Sequence edits in a minibinder against phosphoenolpyruvate synthase regulatory protein

The target is phosphoenolpyruvate synthase regulatory protein from the Terrabacteria group, possibly a single domain of it.

Target sequence: MSNRVIFVVSDSVGETAELVVKAALSQFDGGSSDHSNIRRIPYVEDVGTIKEVISLAKADNGIVCFTLVVPEMRQFLIEEAEANGVVYYDIIGPLIDKMETAYGNEAKHEPGRVRQLDEDYFKKVEAIEFAVKYDDGRDKRYSKG

Starting binder sequence: SIIEELVRFLERILAVLRRQLREVREEMRRNPGDGESREELRRYIRLIRRILRRYARRYREIRELIRAQ

The predicted pose of the binder on its target:
């Protein structure tokens, strides 16, 4: 009864979020025994997956803790959890909000900035697509002078 | 190179997801428990498998682009 499943949702590998949850859980008897109560869901990038996590948590009477740096993903998860009566906690959003307040509007001065768990991945995909397009017009023998 | 970094990044993602599936399947074996506990694990496995398939597809697509050069 006291061993509720905790889903740790991350837009990346989720190890840091999992450690935070483990640290919090260790403050309770029975919550620190082993890690069978934690289900890490990494590399979440879409609302469909978030819906499924909330469905899982509802079915299992679980708790959803999350680190999603894209505001739209955070908002979607919060709305979905509330609509389904699922307990949730936003690990990263309040920290980001505090930093935005401390910086004023400086965090918002990068319009068109690609954000998400896969930002480096996305940049690399764009770079590959550019390289393929550029390479279509060149002969590699040309560079052997 | 950027392409090599992308390939390594995708391989890391796939390794993480595959390890998670192995660990959950082992947990299911060790704990043959009640039907509710097993169904929870099955739902979780299905979700992780879906995420894995998405990244496996992206990995395959990148490898095909590299071969086309």
């Amino acid at each position: 009864m006291s061993n509720r499943v905790i889903f740790v949702v991350s837009d990346s590998v989720g190890e840091t979020a999992e450690l935070v949850v483990k640290a919090a859980l260790s403050q309770f008897d029975g919550g620190s025994s082993d890690h069978s109560n934690i289900r890490r869901i990494p590399y979440v990038e879409d609302v469909g997956t978030i819906k499924e996590v909330i469905s899982l948590a509802k079915a299992d009477n679980g708790i959803v803790c999350f680190t999603l740096v894209v505001p739209e993903m955070r908002q979607f998860l919060i709305e979905e959890a509330e609509a389904n009566g699922v307990v949730y906690y936003d690990i990263i959003g309040p920290l980001i909000d505090k930093m935005e307040t401390a910086y004023g509007n400086e965090a918002k001065h990068e319009p068109g900035r690609v954000r998400q768990l896969d930002e480096d991945y996305f940049k690399k995909v764009e770079a590959i697509e550019f390289a393929v397009k550029y390479d279509d017009g060149r002969d590699k023998r040309y560079s052997k002078g | 190179s950027i392409i090599e970094e992308l390939v390594r990044f995708l391989e890391r993602i796939l390794a993480v997801l595959r390890r998670q599936l192995r660990e959950v399947r082992e947990e299911m074996r060790r704990n043959p428990g009640d039907g509710e506990s097993r169904e929870e694990l099955r739902r979780y496995i299905r979700l992780i498998r879906r995420i894995l398939r998405r990244y496996a597809r992206r990995y395959r697509e990148i490898r095909e682009l590299i071969r086309a050069q």

All structures and binding changes described here are computational predictions, not experimental observations.

Step 1 applies L6Y+Y44A to the starting binder, and predicted affinity decreases sharply. Before the edits, binder L6 lies against target Y121, K124, V125 and I128, while binder Y44 covers target R39, R40 and I41 and hydrogen-bonds to the R40 backbone. The variant cannot be placed reliably, so neither edit can be singled out. The starting binder remains the parent sequence.

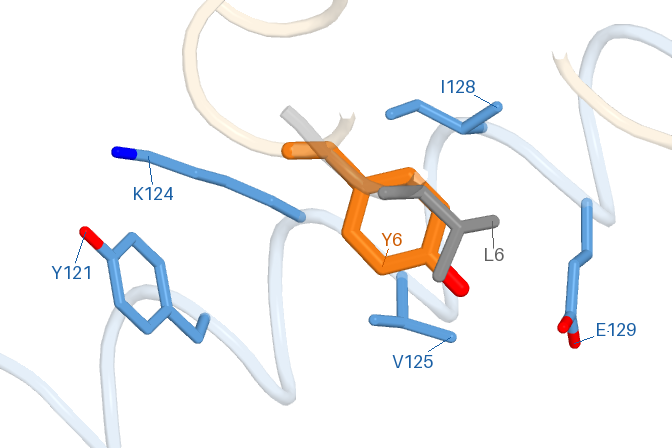
L6Y near target Y121, K124, V125 and I128, with the old side chain gray, the new one orange and target residues blue. Throughout, dashed lines are the polar contacts of just the one model drawn; some don't hold up in repeat predictions, and the text doesn't count them.

Step 2, E40Y+R58H+Q69W, gives much lower predicted affinity. Binder Y40 reaches target V5 and F7, but the salt bridge to R39 becomes a hydrogen bond. Binder H58 touches target F122 instead of pairing with E45, and W69 finds no stable partner. The lost charge pairs may outweigh the added packing.

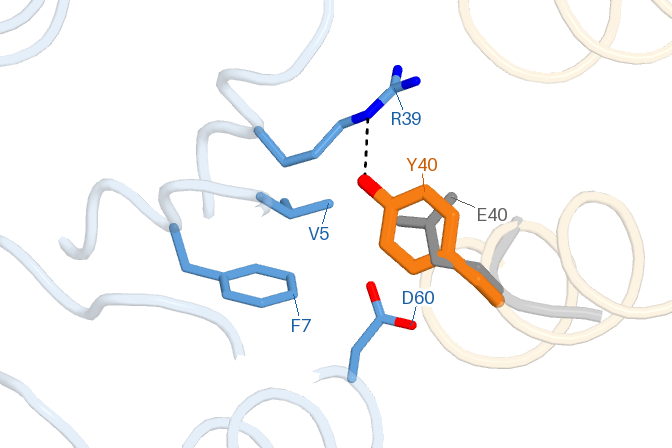
E40Y near target V5, F7, R39 and D60, with the old binder overlaid on the new pose.

With L10R+E40T+R54Q in step 3, predicted affinity is lower. The binder shifts, losing the contact of L10 with target Y121 and the salt bridge from R54 to target D46. Binder T40 hydrogen-bonds to target D60 but gives up the salt bridge to R39, an exchange that apparently does not compensate.

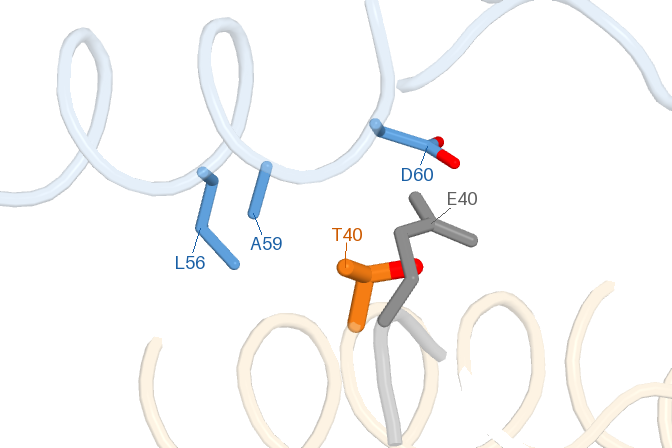
E40T near target L56, A59 and D60, with the old binder overlaid on the new pose.

Step 4 introduces R19Y+E40F+Y44E+R50T, and predicted affinity decreases greatly. In a shifted pose, binder F40 gains nonpolar contacts with target V5, F7 and L56. Binder E44 pairs with target R39 but lacks the tyrosine's contacts with R40 and I41. Binder T50 loses the salt bridge to target E52, and Y19 is unengaged. Any of these losses could contribute.

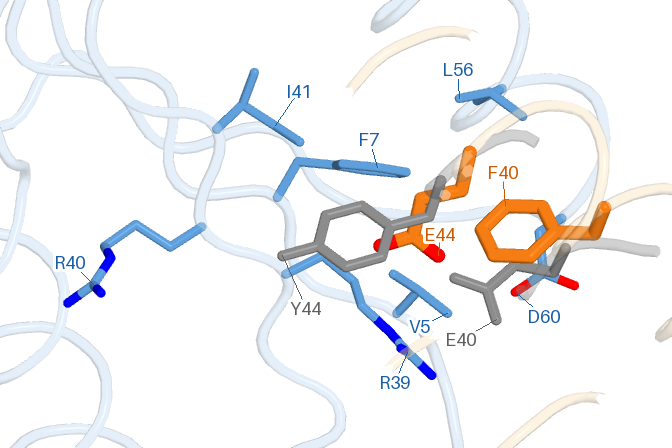
E40F+Y44E near target V5, F7, R39, R40 and I41.

In step 5, L10H+R12S lowers predicted affinity. Binder position 12 has no lasting contact before or after, whereas H10 leaves target Y121 and only grazes E129. Binder Y55 also loses its hydrogen bond to the backbone of target Y43. Replacing a packed leucine with a polar ring is the likelier cause.

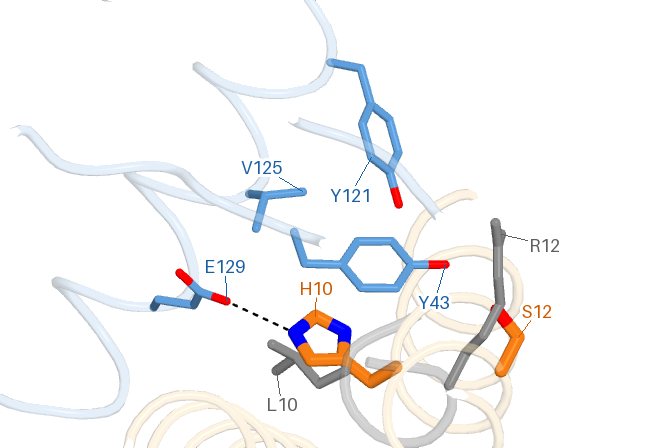
L10H+R12S near target Y43, Y121, V125 and E129.

Step 6 tests L10I+V16K+E40D, and predicted affinity decreases. The pose moves, binder I10 fails to hold target Y121, and binder K16 only brushes target V13 and Y43, a patch that probably prefers nonpolar valine. Binder D40 loses the salt bridge to target R39 while staying near the like charge of D60.

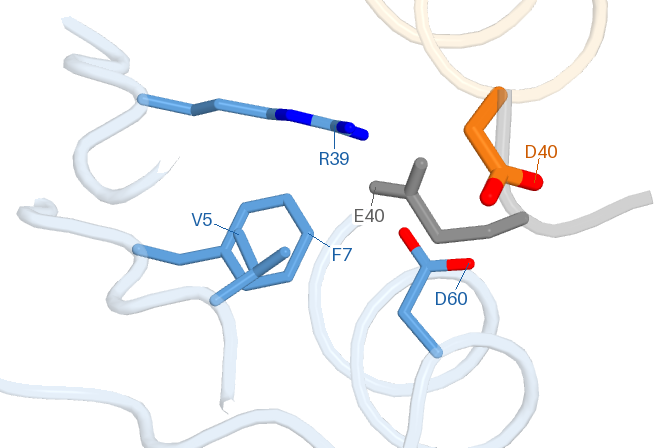
E40D near target V5, F7, R39 and D60.

For E5Q+R43K in step 7, predicted affinity is lower. Binder E5 has only a marginal contact with target K124 to lose. Binder K43 still rests on target L56 but no longer pairs with D60, suggesting that arginine's reach and broad charged group matter here, beyond positive charge alone.

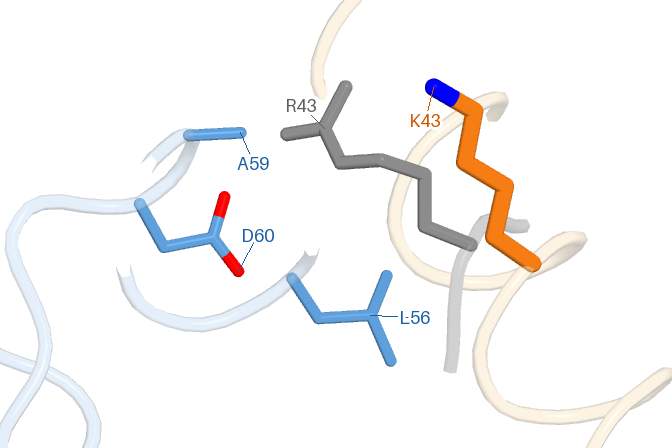
R43K near target L56, A59 and D60.

Step 8 makes L6R+N31H+L47P+Q69D, and predicted affinity increases. Binder P47 leaves target I41, keeps E52 and gains V53 and L56. As the pose shifts, binder R50 meets target G48 and T49, and binder I51 meets target Y43. Binder R6, H31 and D69 make no persistent contacts, so the original packing of L6 appears dispensable. Proline usually strains a helix, and the gain may reflect the new pose more than proline itself. This variant becomes the parent sequence.

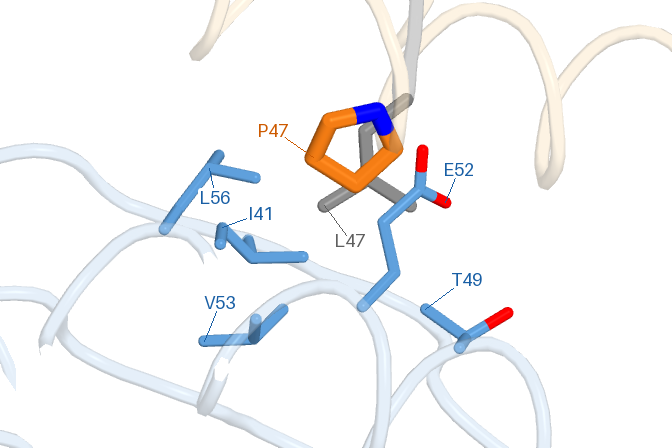
L47P near target I41, E52, V53 and L56.

After I13D+Q20M+L41N+R46L in step 9, predicted affinity is far lower. In the parent sequence, binder I13 sits against target Y43, and binder Q20 contacts target P42 and the R40 backbone; the other edited residues are peripheral. No reliable pose emerges, but placing a charge against the ring of target Y43 is a plausible cost.

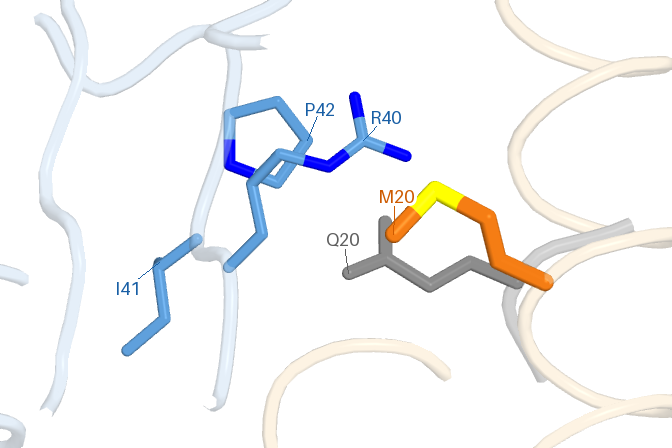
Q20M near target R40, I41 and P42, with the variant overlaid on the earlier pose.

Step 10, L41D+Y55Q+R58P, brings a large decrease in predicted affinity. The edits remove the binder tyrosine that packs and hydrogen-bonds with target Y43, and the arginine that pairs with target E45. Proline may also distort the binder's second helix, although the variant's placement is too uncertain to show new contacts.

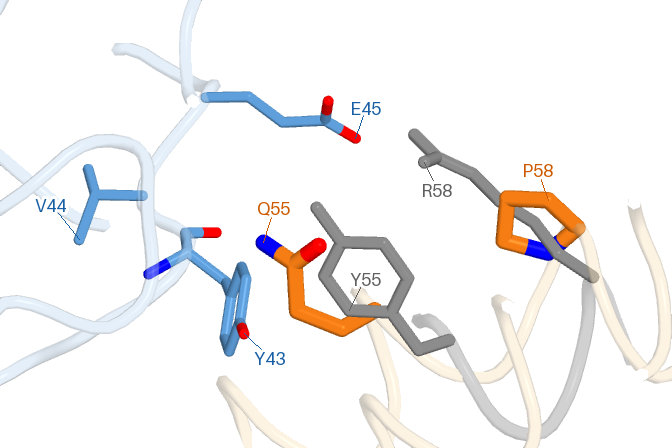
Y55Q+R58P near target Y43, V44 and E45, with the variant overlaid on the earlier pose.

Step 11 combines R12Q+E40K+Y44N+Y55F, and predicted affinity is essentially unchanged. Salt bridges to target E119 and R39 disappear, as do hydrogen bonds to the backbones of target R40 and Y43. In the shifted pose, binder K40 bonds to the backbone of target N3, N44 meets target F7, and F55 keeps a ring against target Y43. These contacts, with relief of repulsion near target D60, may balance the losses. The edits are not kept.

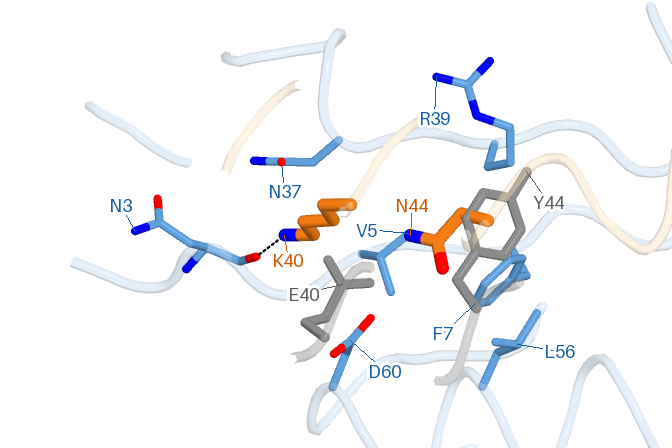
E40K+Y44N near target N3, F7, R39 and D60.

With Q20L+P47L in step 12, predicted affinity is higher. The restored binder L47 regains target I41 while keeping E52, V53 and L56. Binder L20 stays on target P42 without glutamine's backbone hydrogen bond, and the pose shifts to bring binder F9 onto target R115 and binder V16 onto target V13. Leucine plausibly suits both the helices and these largely nonpolar surfaces. Both edits enter the parent sequence.

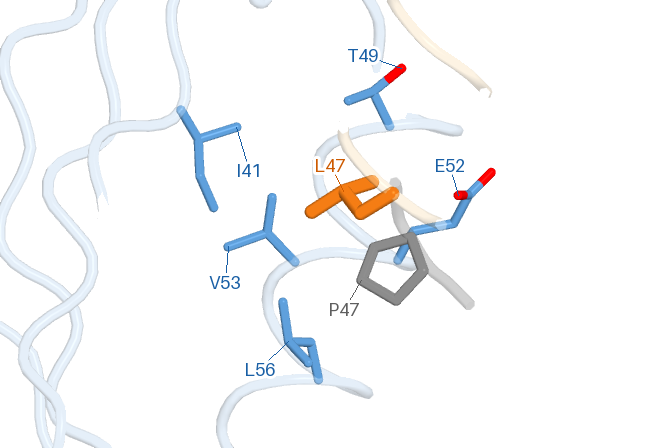
P47L near target I41, E52, V53 and L56.

Step 13 applies I13T+L20E+E27D, and predicted affinity is much lower. Binder T13 still touches target Y43, but E20 leaves target P42 for H35 and R40, and binder D27 trades target R39 for H35. The binder shifts and its R12 loses salt bridges to target E119 and E126. The new polar contacts seem a poor substitute for hydrophobic packing.

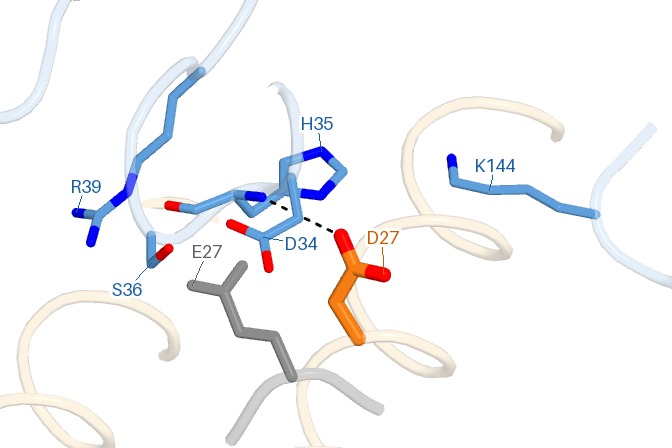
E27D near target D34, H35, S36 and R39.

In step 14, R19W+R43N+I51F+R58Y decreases predicted affinity steeply. The replaced binder arginines pair with target E129, D60 and E45, respectively, and binder I51 rests on target T49. Lost charge pairing and crowding by phenylalanine are both possible causes, but there is no dependable pose to distinguish them.

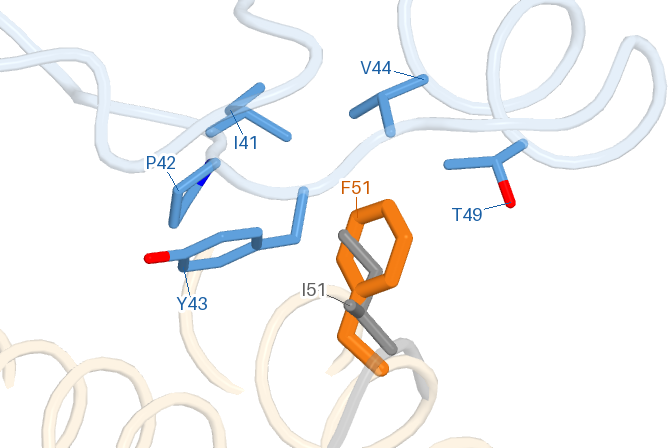
I51F near target I41, Y43 and T49, with the variant overlaid on the earlier pose.

Step 15 introduces I13V+S37M+E40S, and predicted affinity increases. Binder V13 preserves the contact with target Y43, and binder M37 only skims target R39. Binder S40 removes a negative charge beside target D60 and hydrogen-bonds to both R39 and D60. This is the most evident explanation, though the edit is not tested alone. The variant becomes the parent sequence.

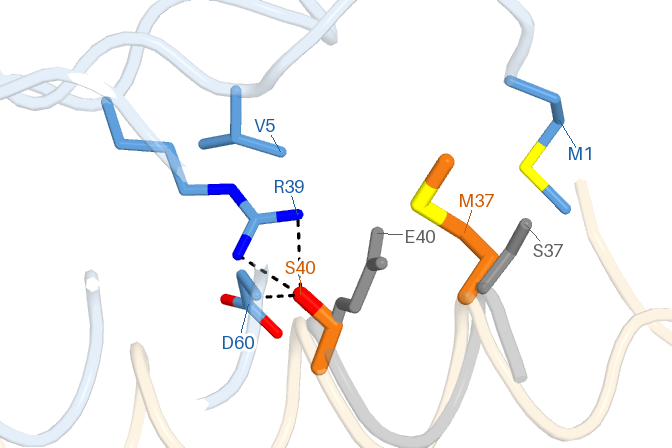
S37M+E40S near target M1, V5, R39 and D60.

Step 16, R12E+L47M+R50H+R54Y, leaves predicted affinity about the same. Binder M47 covers the same target residues as leucine. The pose shifts, binder E12 leaves target F122, and salt bridges to target E45, D46 and E52 are lost, while binder Y54 packs and hydrogen-bonds with E45. The contacts do not fully explain why the losses cost so little. The parent sequence is retained.

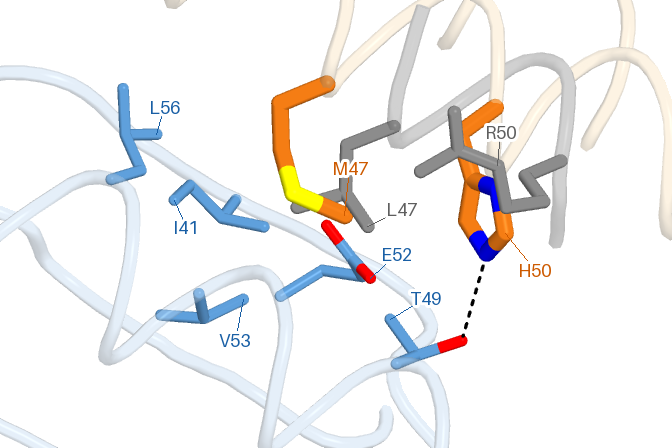
L47M+R50H near target I41, T49, E52, V53 and L56.

For R12K+S40R+R43Q+I51Y in step 17, predicted affinity is far lower. The new arginine at binder position 40 sits beside the like charge of target R39 and lacks serine's hydrogen bonds. Binder Q43 loses the salt bridge to target D60, and K12 leaves target F122. Binder Y51 bonds to the backbone of target Y43, but binder Y55 no longer packs there, perhaps displaced by the added bulk.

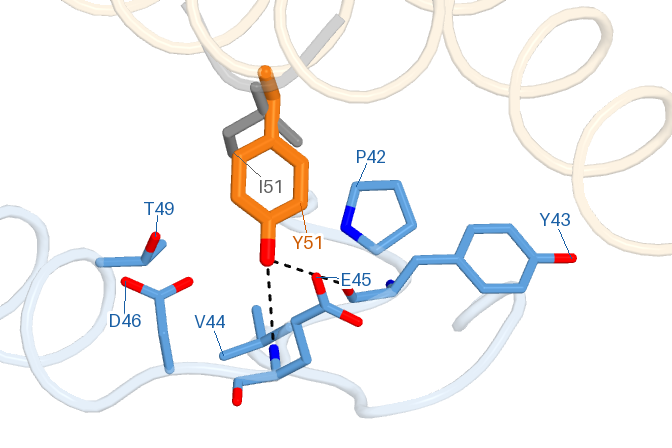
I51Y near target P42, Y43 and T49, with the old binder overlaid on the new pose.

The best design is the one from step 15, with predicted affinity far higher than that of the starting binder and a confidently modelled interface. It carries L6R+I13V+Q20L+N31H+S37M+E40S+Q69D, with position 47 back at leucine.

Final binder sequence: SIIEERVRFLERVLAVLRRLLREVREEMRRHPGDGEMRESLRRYIRLIRRILRRYARRYREIRELIRAD

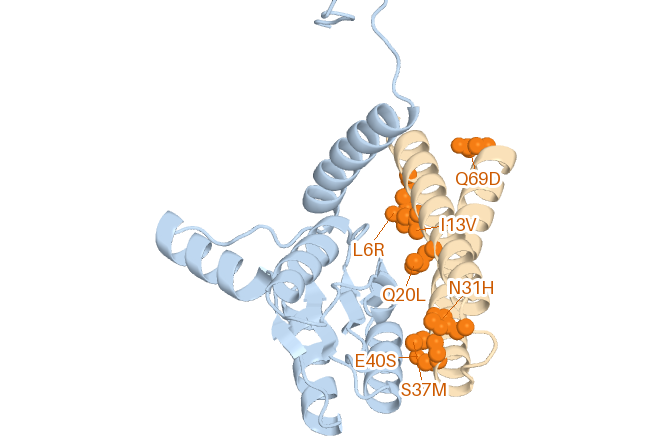
The final complex, with the target pale blue, the binder pale orange and side chains that differ from the start as orange spheres.

The predictions favor a binder whose first helix presents a nonpolar face: positions 9, 13 and 16 against target Y43, and leucines 17 and 20 against target P42. On the second helix, they favor leucine or methionine at 47 against target I41, V53 and L56, isoleucines at 48 and 51, and an aromatic ring at 55 against target Y43. Binder Y44 spans target R39 to I41, although asparagine is tolerated there in one combination. Among polar contacts, they favor a small, neutral serine at binder position 40, between target R39 and D60, and arginine at 43 to pair with D60. Binder R50, R54 and R58 complement target E52, D46 and E45, but these salt bridges appear replaceable.

Predicted affinity is lower in variants that replace binder L10, R43 or R58, put polar residues at 13 or 16 or an acid at 20, or place aromatic rings at 40 or 51. These are the edits to avoid, with the caution that each is seen only in combination with others.